# Fitting a nanobody to an Orf172 DNA-binding domain protein

The surface this nanobody covers is largely helical, with hydrophobic side chains clustered among polar and acidic ones and loops along its edge. It belongs to a bacteriophage T5 Orf172 DNA-binding domain-containing protein, of which the sequence here may be just one domain. All structures and binding effects below are computed, not measured.

Target: MNLYLYILVDPDKTSRCKVGITKNPDQRIKAYKTANPECYFSVVYIIPDRVHEKKVLSLLKEIFTVKSEYVHSSPKIVQNIIEGYLDDNEIDY

Starting nanobody: QVQLQESGGGLVQAGGSLRLSCAASGSEVANSVMTWYRQAPGKQREWVATMTKDGLIDYASSVEGRFTLSRDNAKNTVYLQMNSLKPEDTAVYYCNLYRSGRSYWGQGTQVTVSS

A model of the two together, with the target as the first chain:
């Protein structure tokens, strides 16, 4: 069973995005779409365990304002920073 | 040992321009996430702009369109060009270098915008 790290985007609010974790991305996006049909995952990564979510969120909190896993920067910037972390930890994506 | 030296601050009238520099040694700006923050007296430190190691840039909404972040890898330096300055931009500006789980800070440079 895989663990997934995702970036959730609301296309009407692209100055922020949510970083989250799930065991089932297909089910998770359906739950989000119930409240907002326009939202989507811009990226989904397989990660080996929950420690990487914690470390990624800690990294993002050092750089940006983060409230309830919402990062106050664009999804593209957040993606680039997360991918730098994954590279440093030799996690394929 | 990583060191950051900010410069270019000063006193300027509203509507004016300043260019801040952050010269790094002991680590490469090209391989780092470079961020400017600012802190006004009695206020929390505020994020201003970030450049990723791949050169992607984002700005706080309060400065977008007025400030431009750039870097010169040969000089190991990042710049913050600040145009159309407002009294609200008055603060100490700090440069931060983030690489491999560690942050490094400069001492800051004072920017004062008079009305």
């Amino acid at each position: 069973m895989n663990l997934y790290l995702y970036i959730l985007v609301d296309p009407d609010k692209t100055s922020r995005c949510k970083v989250g974790i799930t065991k089932n991305p297909d089910q998770r996006i359906k739950a989000y779409k119930t409240a907002n049909p326009e939202c989507y995952f811009s990226v989904v990564y397989i990660i080996p365990d929950r420690v990487h979510e914690k470390k990624v969120l800690s990294l993002l909190k050092e750089i940006f304002t983060v409230k309830s896993e919402y990062v106050h920067s664009s999804p593209k910037i957040v993606q680039n920073i997360i991918e730098g972390y994954l590279d440093d930890n030799e996690i394929d994506y | 040992q990583v060191q950051l030296q900010e410069s270019g601050g000063g006193l300027v009238q509203a509507g004016g321009s300043l260019r801040l520099s952050c010269a790094a040694s002991g680590s490469e700006v090209a391989n780092s996430v470079m961020t400017w923050y600012r802190q006004a007296p009695g206020k929390q430190r505020e994020w201003v702009a970030t450049m990723t190691k791949d050169g992607l840039i984002d700005y706080a909404s309060s400065v977008e369109g007025r400030f431009t972040l750039s870097r010169d890898n040969a000089k190991n330096t990042v710049y913050l060009q600040m145009n159309s300055l407002k009294p609200e931009d008055t603060a100490v500006y700090y440069c931060n270098l983030y690489r491999s789980g560690r942050s490094y800070w400069g001492q800051g440079t004072q920017v004062t915008v008079s009305s």

Numbering is sequential along each chain, with no antibody scheme. At the start, the binder's CDR2 lies across target I77, N80 and I81, while framework W47 rests on target F64. Binder V33 in CDR1 meets target I81, and Y98 in CDR3 meets target L59. Each variant is built on the running best and compared with it.

## 1. What does a shorter side chain do at 56?

L56→V trims a binder CDR2 leucine that rests on target K76 and N80. Predicted binding is improved, and this becomes the running best.

Valine keeps those partners and adds I77, so its compact shape may seat the loop more snugly. Elsewhere, binder T50 reaches I77, Y98 reaches target E62, and K53 forms a salt bridge with target D88.

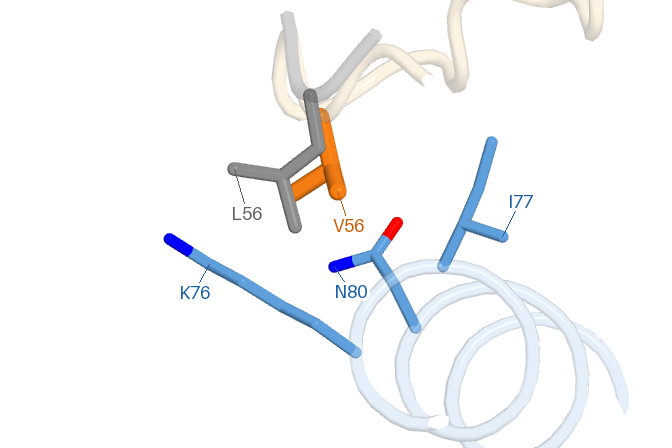
L56→V beside target K76, I77 and N80, with the old side chain gray, the new one orange and target residues blue. In every panel, a dashed line is a polar contact in that particular model; the discussion ignores those that don't recur across predictions.

## 2. How does a longer acid fare at 58?

Binder D58 hydrogen-bonds to target S73 and the backbone of S74, and lies against I77. With D58→E, predicted affinity is lower.

Glutamate still bonds to S74 and touches I77, but loses S73. The extra carbon probably carries the carboxylate out of position.

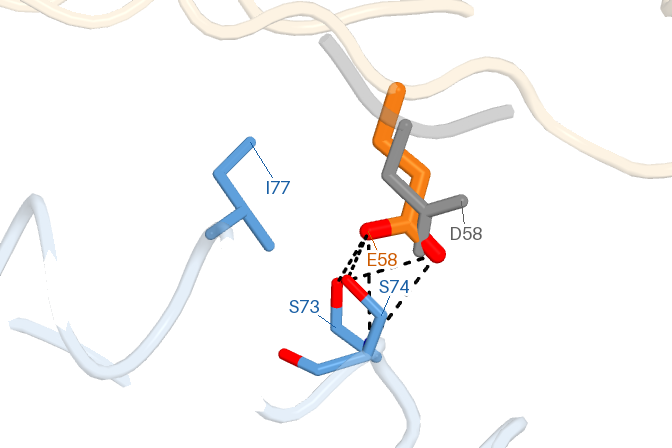
D58→E with target S73, S74 and I77.

## 3. What if isoleucine replaces tyrosine at 98?

Y98→I removes the binder ring that lies on target L59 and E62. The modelled interface deteriorates sharply.

Isoleucine touches L59 and I63 but leaves E62. Despite some new contacts elsewhere, binder T52 loses its hydrogen bond to N80 and its contact with I81, suggesting that the whole binder shifts.

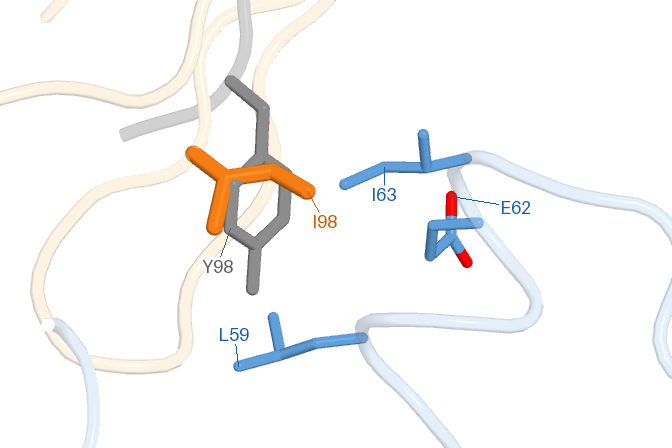
Y98→I with target L59, E62 and I63.

## 4. What happens with proline at 33 and threonine at 58?

V33→P changes a binder valine that now touches target I63, while D58→T removes the acid bonded to S73 and S74. The variant ranks far worse.

No reliable binding arrangement emerges. Proline could distort CDR1 and threonine could fall short of the serines, but their effects cannot be separated.

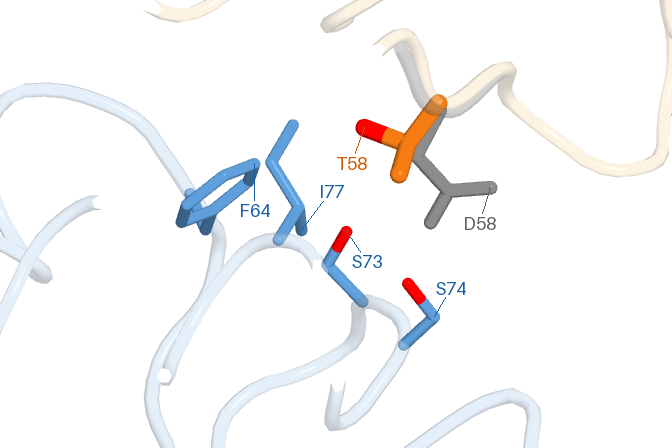
D58→T, laid onto the earlier design's pose, with target F64, S73, S74 and I77.

## 5. How does a hydroxyl suit position 56?

V56→T keeps the shape of the binder valine lying on target K76, I77 and N80, but swaps a methyl for a hydroxyl. Predicted binding is greatly reduced.

Threonine gains a hydrogen bond to N80, yet binder T50 loses I63 and I77, and the K53 salt bridge disappears. The new bond apparently cannot make up for a nonpolar fit.

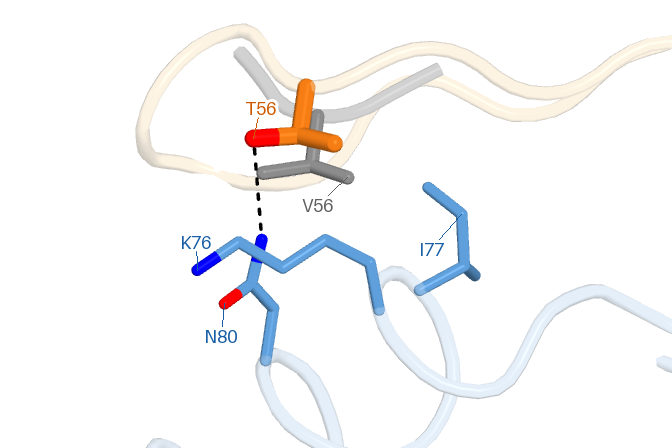
V56→T with target K76, I77 and N80.

## 6. And serine in the same place?

V56→S puts a smaller polar residue where binder valine meets target K76, I77 and N80. Predicted affinity is much lower.

Serine touches and hydrogen-bonds to K76 alone, and binder T50 again loses I63 and I77. Both hydroxyl variants point to a need for hydrophobic packing here.

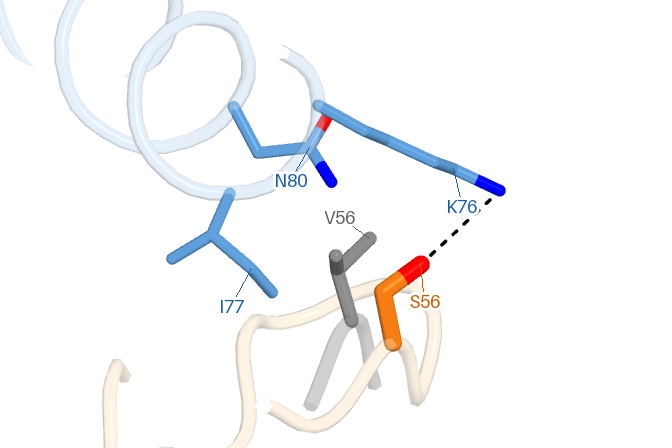
V56→S with target K76, I77 and N80.

## 7. What does a positive charge do at 103?

Binder S103, in CDR3, hydrogen-bonds to target E62. The edit S103→R is predicted to impair binding.

Arginine does form a salt bridge with E62, but binder Y98 loses that residue, T50 loses I63, and K53 parts from D88. The new pairing may cost more than it brings.

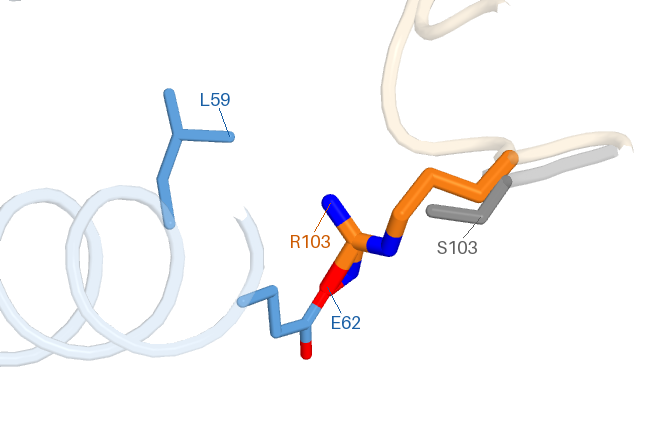
S103→R with target L59 and E62.

## 8. What follows when 54 turns nonpolar?

D54→V replaces a binder aspartate that leans on target N80 and hydrogen-bonds to it. The variant ranks far worse.

Valine only grazes N80. Its side chain cannot accept a hydrogen bond from the asparagine, which likely explains the drop.

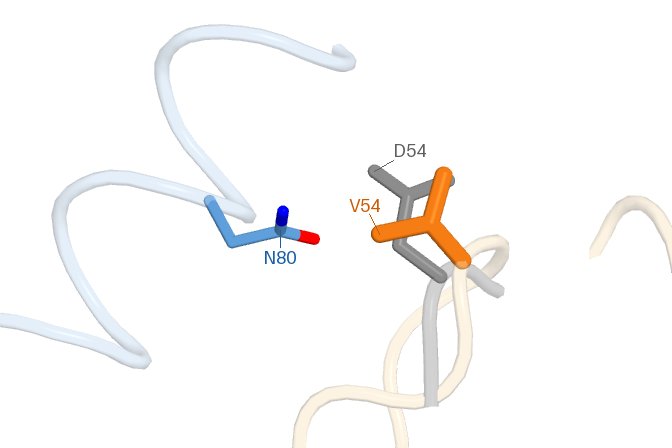
D54→V with target N80.

## 9. How do glutamine at 52 and leucine at 53 fare together?

T52→Q lengthens a binder residue nestled against target I77, N80 and I81 and hydrogen-bonded to N80. K53→L removes the lysine paired with D88. Predicted binding is greatly reduced.

The complex has no dependable model. Crowding at 52, the lost charge at 53, or both could be responsible.

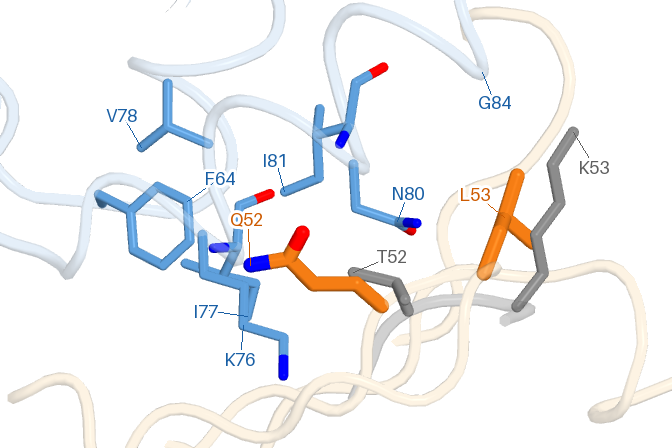
T52→Q and K53→L, laid onto the earlier design's pose, with target residues including I77, N80, I81 and G84.

## 10. What does an aromatic ring do at 52?

T52→Y changes only the binder threonine that sits against target I77, N80 and I81. The variant ranks far worse.

Its placement on the target is uncertain. A ring is probably too bulky for a site where threonine already lies close against the helix.

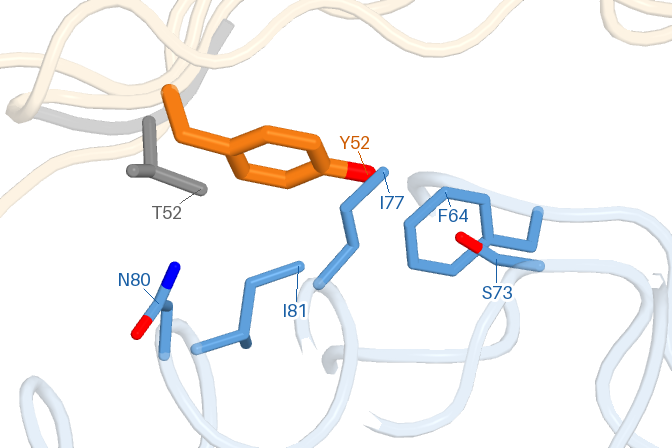
T52→Y with target F64, S73, I77, N80 and I81.

## 11. What if position 50 gives up its hydroxyl?

Binder T50 touches target I63, F64 and I77, all hydrophobic. With T50→V, the modelled interface deteriorates.

Valine keeps F64 and I77 but loses I63, which binder Y37 picks up, while T52 slips off I77. The contacts do not reveal why threonine suits this oily patch better.

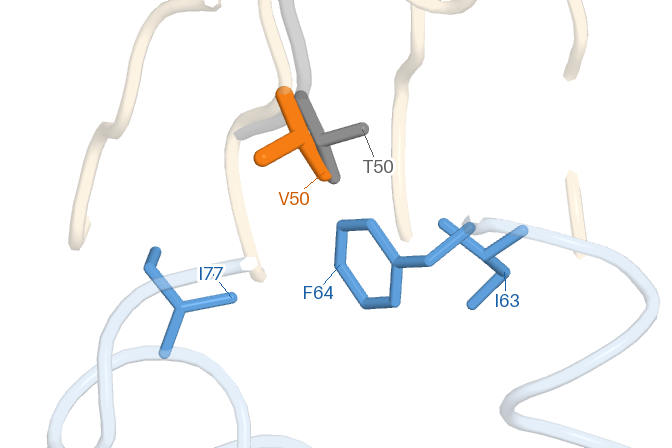
T50→V with target I63, F64 and I77.

## 12. What comes of larger residues at 54 and 56?

D54→L removes the binder's aspartate bond to target N80, and V56→Y replaces the valine on K76, I77 and N80. Predicted affinity falls steeply.

No trustworthy pose is found. The missing polar partner could be enough, as D54→V suggests, so tyrosine's share is unknown.

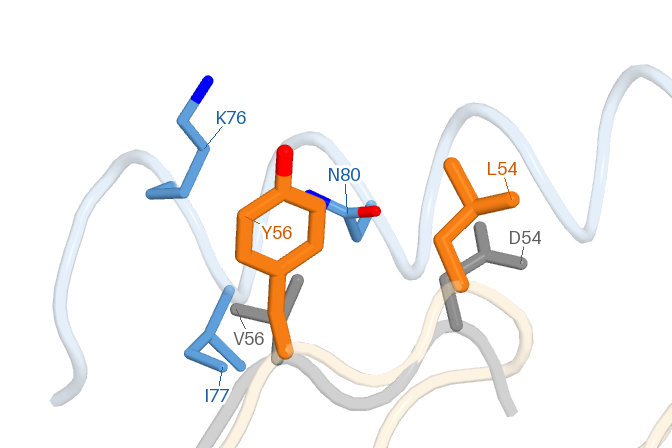
V56→Y and D54→L with target K76, I77 and N80.

## 13. How do arginine at 53 and leucine at 100 fare?

K53→R alters the binder's salt bridge partner for target D88, and S100→L replaces a CDR3 serine with no consistent target contact. Predicted binding is improved, and both edits join the running best.

Arginine keeps the salt bridge, lies against G84 and hydrogen-bonds to its backbone, which glycine leaves accessible. Leucine touches D88. Either edit, or both, may supply the gain.

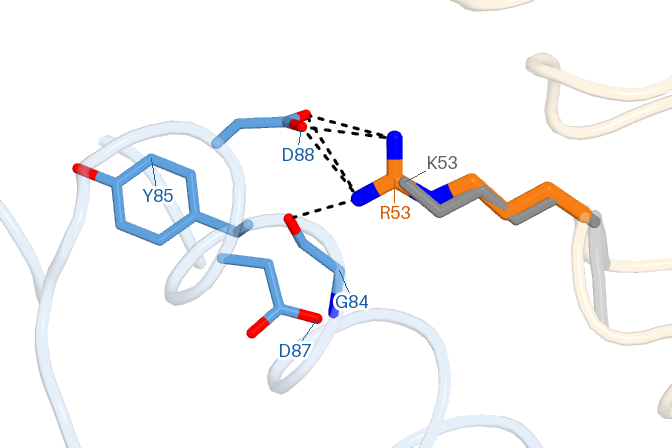
K53→R with target G84, Y85, D87 and D88.

## 14. What about isoleucine at 56 with leucine at 98?

V56→I enlarges the binder valine on target K76, I77 and N80, while Y98→L replaces the ring on L59 and E62. The modelled interface deteriorates badly.

I56 keeps valine's partners, but L98 trades E62 for I63. Binder V33 loses I63 and T52 loses I81. The resemblance to Y98→I casts suspicion on position 98, though neither edit is isolated.

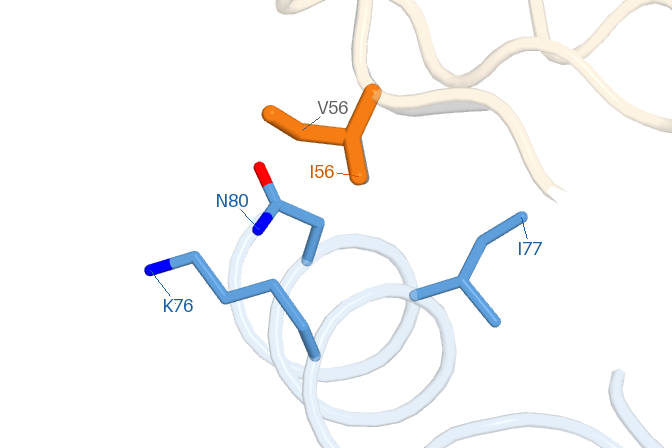
V56→I with target K76, I77 and N80.

## 15. What does one more carbon do at 33?

V33→I extends the binder CDR1 valine that touches target I63. Predicted affinity is higher, making this the running best.

Isoleucine reaches I63 and I81 together, where valine has tended to touch one or the other. It plausibly fills a hydrophobic gap between them.

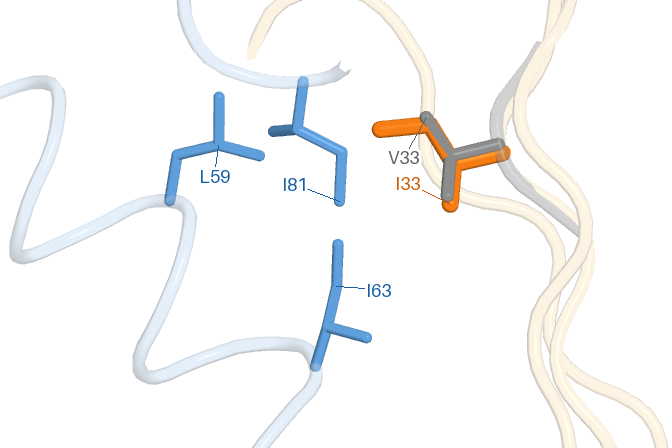
V33→I with target L59, I63 and I81.

## 16. How does proline suit position 57?

Binder I57, in CDR2, only brushes target I77. With I57→P, predicted binding is greatly reduced.

Proline makes similarly slight contact, but binder T52 and D54 both lose their hydrogen bonds to N80. Its constrained backbone probably reshapes the loop that holds them.

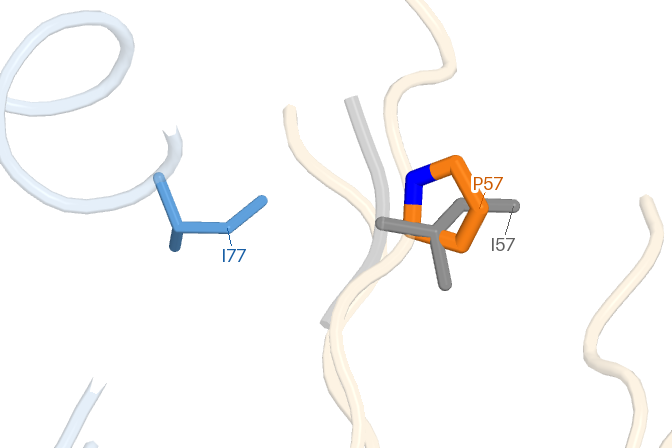
I57→P with target I77.

## 17. What if arginine takes position 98?

Y98→R replaces the binder tyrosine on target L59 and E62. Predicted binding is essentially unchanged, so the running best keeps tyrosine.

Arginine retains both partners, adds I63 and forms a salt bridge with E62, while binder T50 loses I63. Reaching both L59 and E62 may be what matters, since neither isoleucine nor leucine does so.

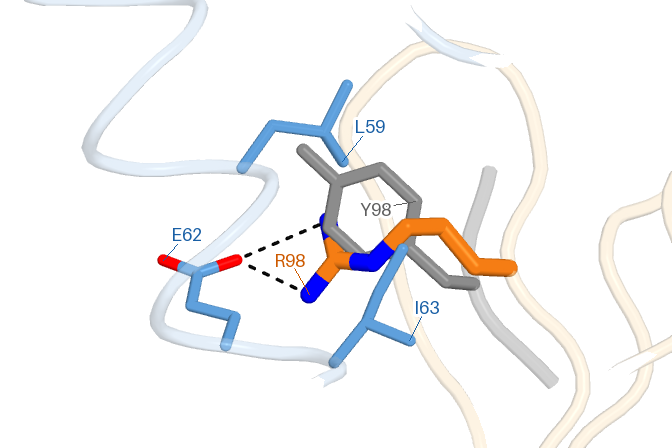
Y98→R with target L59, E62 and I63.

## 18. How does tryptophan fare at 52?

T52→W puts the largest side chain where binder threonine meets target I77 and I81 and bonds to N80. The variant ranks far worse.

As with tyrosine, no credible pose results. The site seems to need something small, although the lost threonine hydrogen bond may also matter.

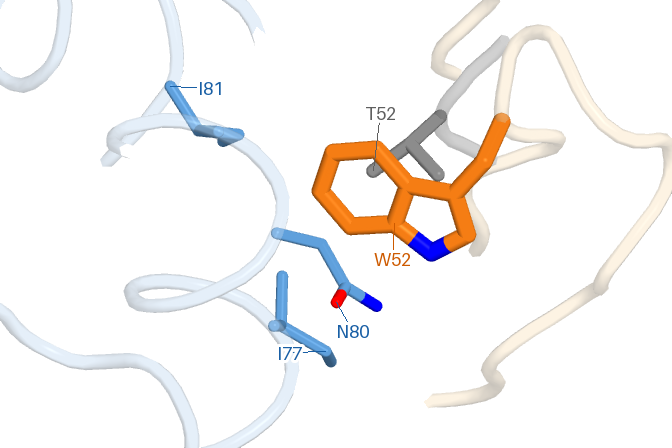
T52→W with target I77, N80 and I81.

## 19. What does isoleucine do at 54?

D54→I replaces the binder aspartate that touches and hydrogen-bonds to target N80. Predicted affinity is much lower.

Isoleucine rests against N80, more firmly than valine does, but makes no hydrogen bond. Contact alone appears insufficient here.

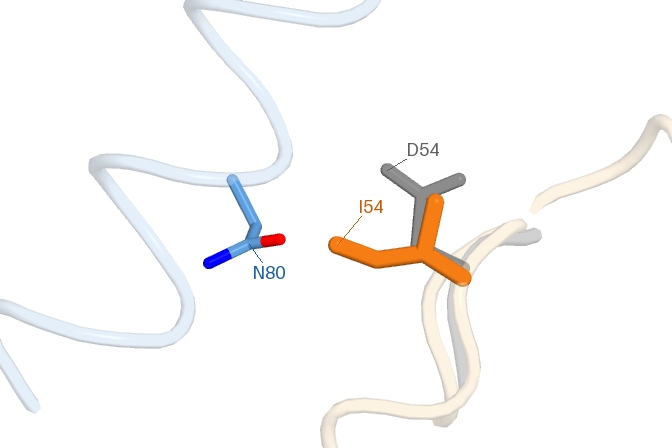
D54→I with target N80.

## What this target wants from a binder

The overall best is variant 15, carrying V33→I, K53→R, L56→V and S100→L. It ranks far better than the start, and its interface is predicted with confidence.

Final nanobody: QVQLQESGGGLVQAGGSLRLSCAASGSEVANSIMTWYRQAPGKQREWVATMTRDGVIDYASSVEGRFTLSRDNAKNTVYLQMNSLKPEDTAVYYCNLYRLGRSYWGQGTQVTVSS

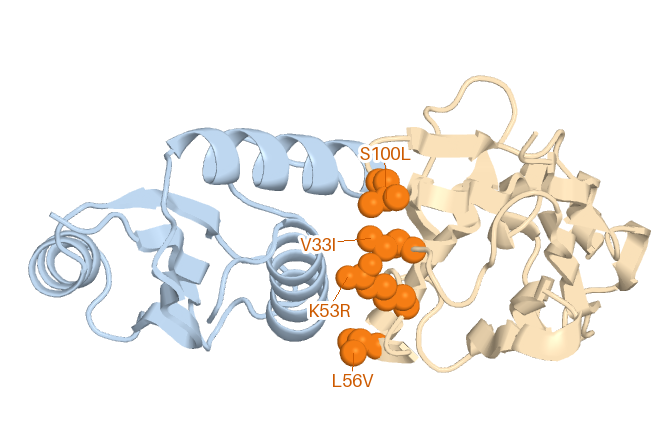
The whole final complex, with the target pale blue, the binder pale orange and side chains that differ from the start as orange spheres.

The predictions favor close coverage of the target's hydrophobic I63, F64, I77 and I81. On the binder, that means isoleucine at 33, threonine at 50 and 52, and a compact, nonpolar valine at 56. Framework W47 on F64 and Y37, bonded to the backbone of E62 and I63, also contribute contacts but are never varied.

Around that core, the models prefer well-placed polar groups: binder T52 and D54 for target N80, D58 for S73 and S74, and a positive side chain at 53 for D88. Arginine there is favored together with L100, whose separate value is unknown. Position 98 does best with tyrosine or arginine spanning target L59 and E62.

The predictions argue against large rings at 52, nonpolar residues at 54, small hydroxyl residues at 56, proline at 57, a longer acid at 58 and branched hydrophobic residues at 98. They also disfavor valine at 50 and arginine at 103. A new hydrogen bond or salt bridge is no guarantee of better predicted binding when it disturbs the contacts already in place.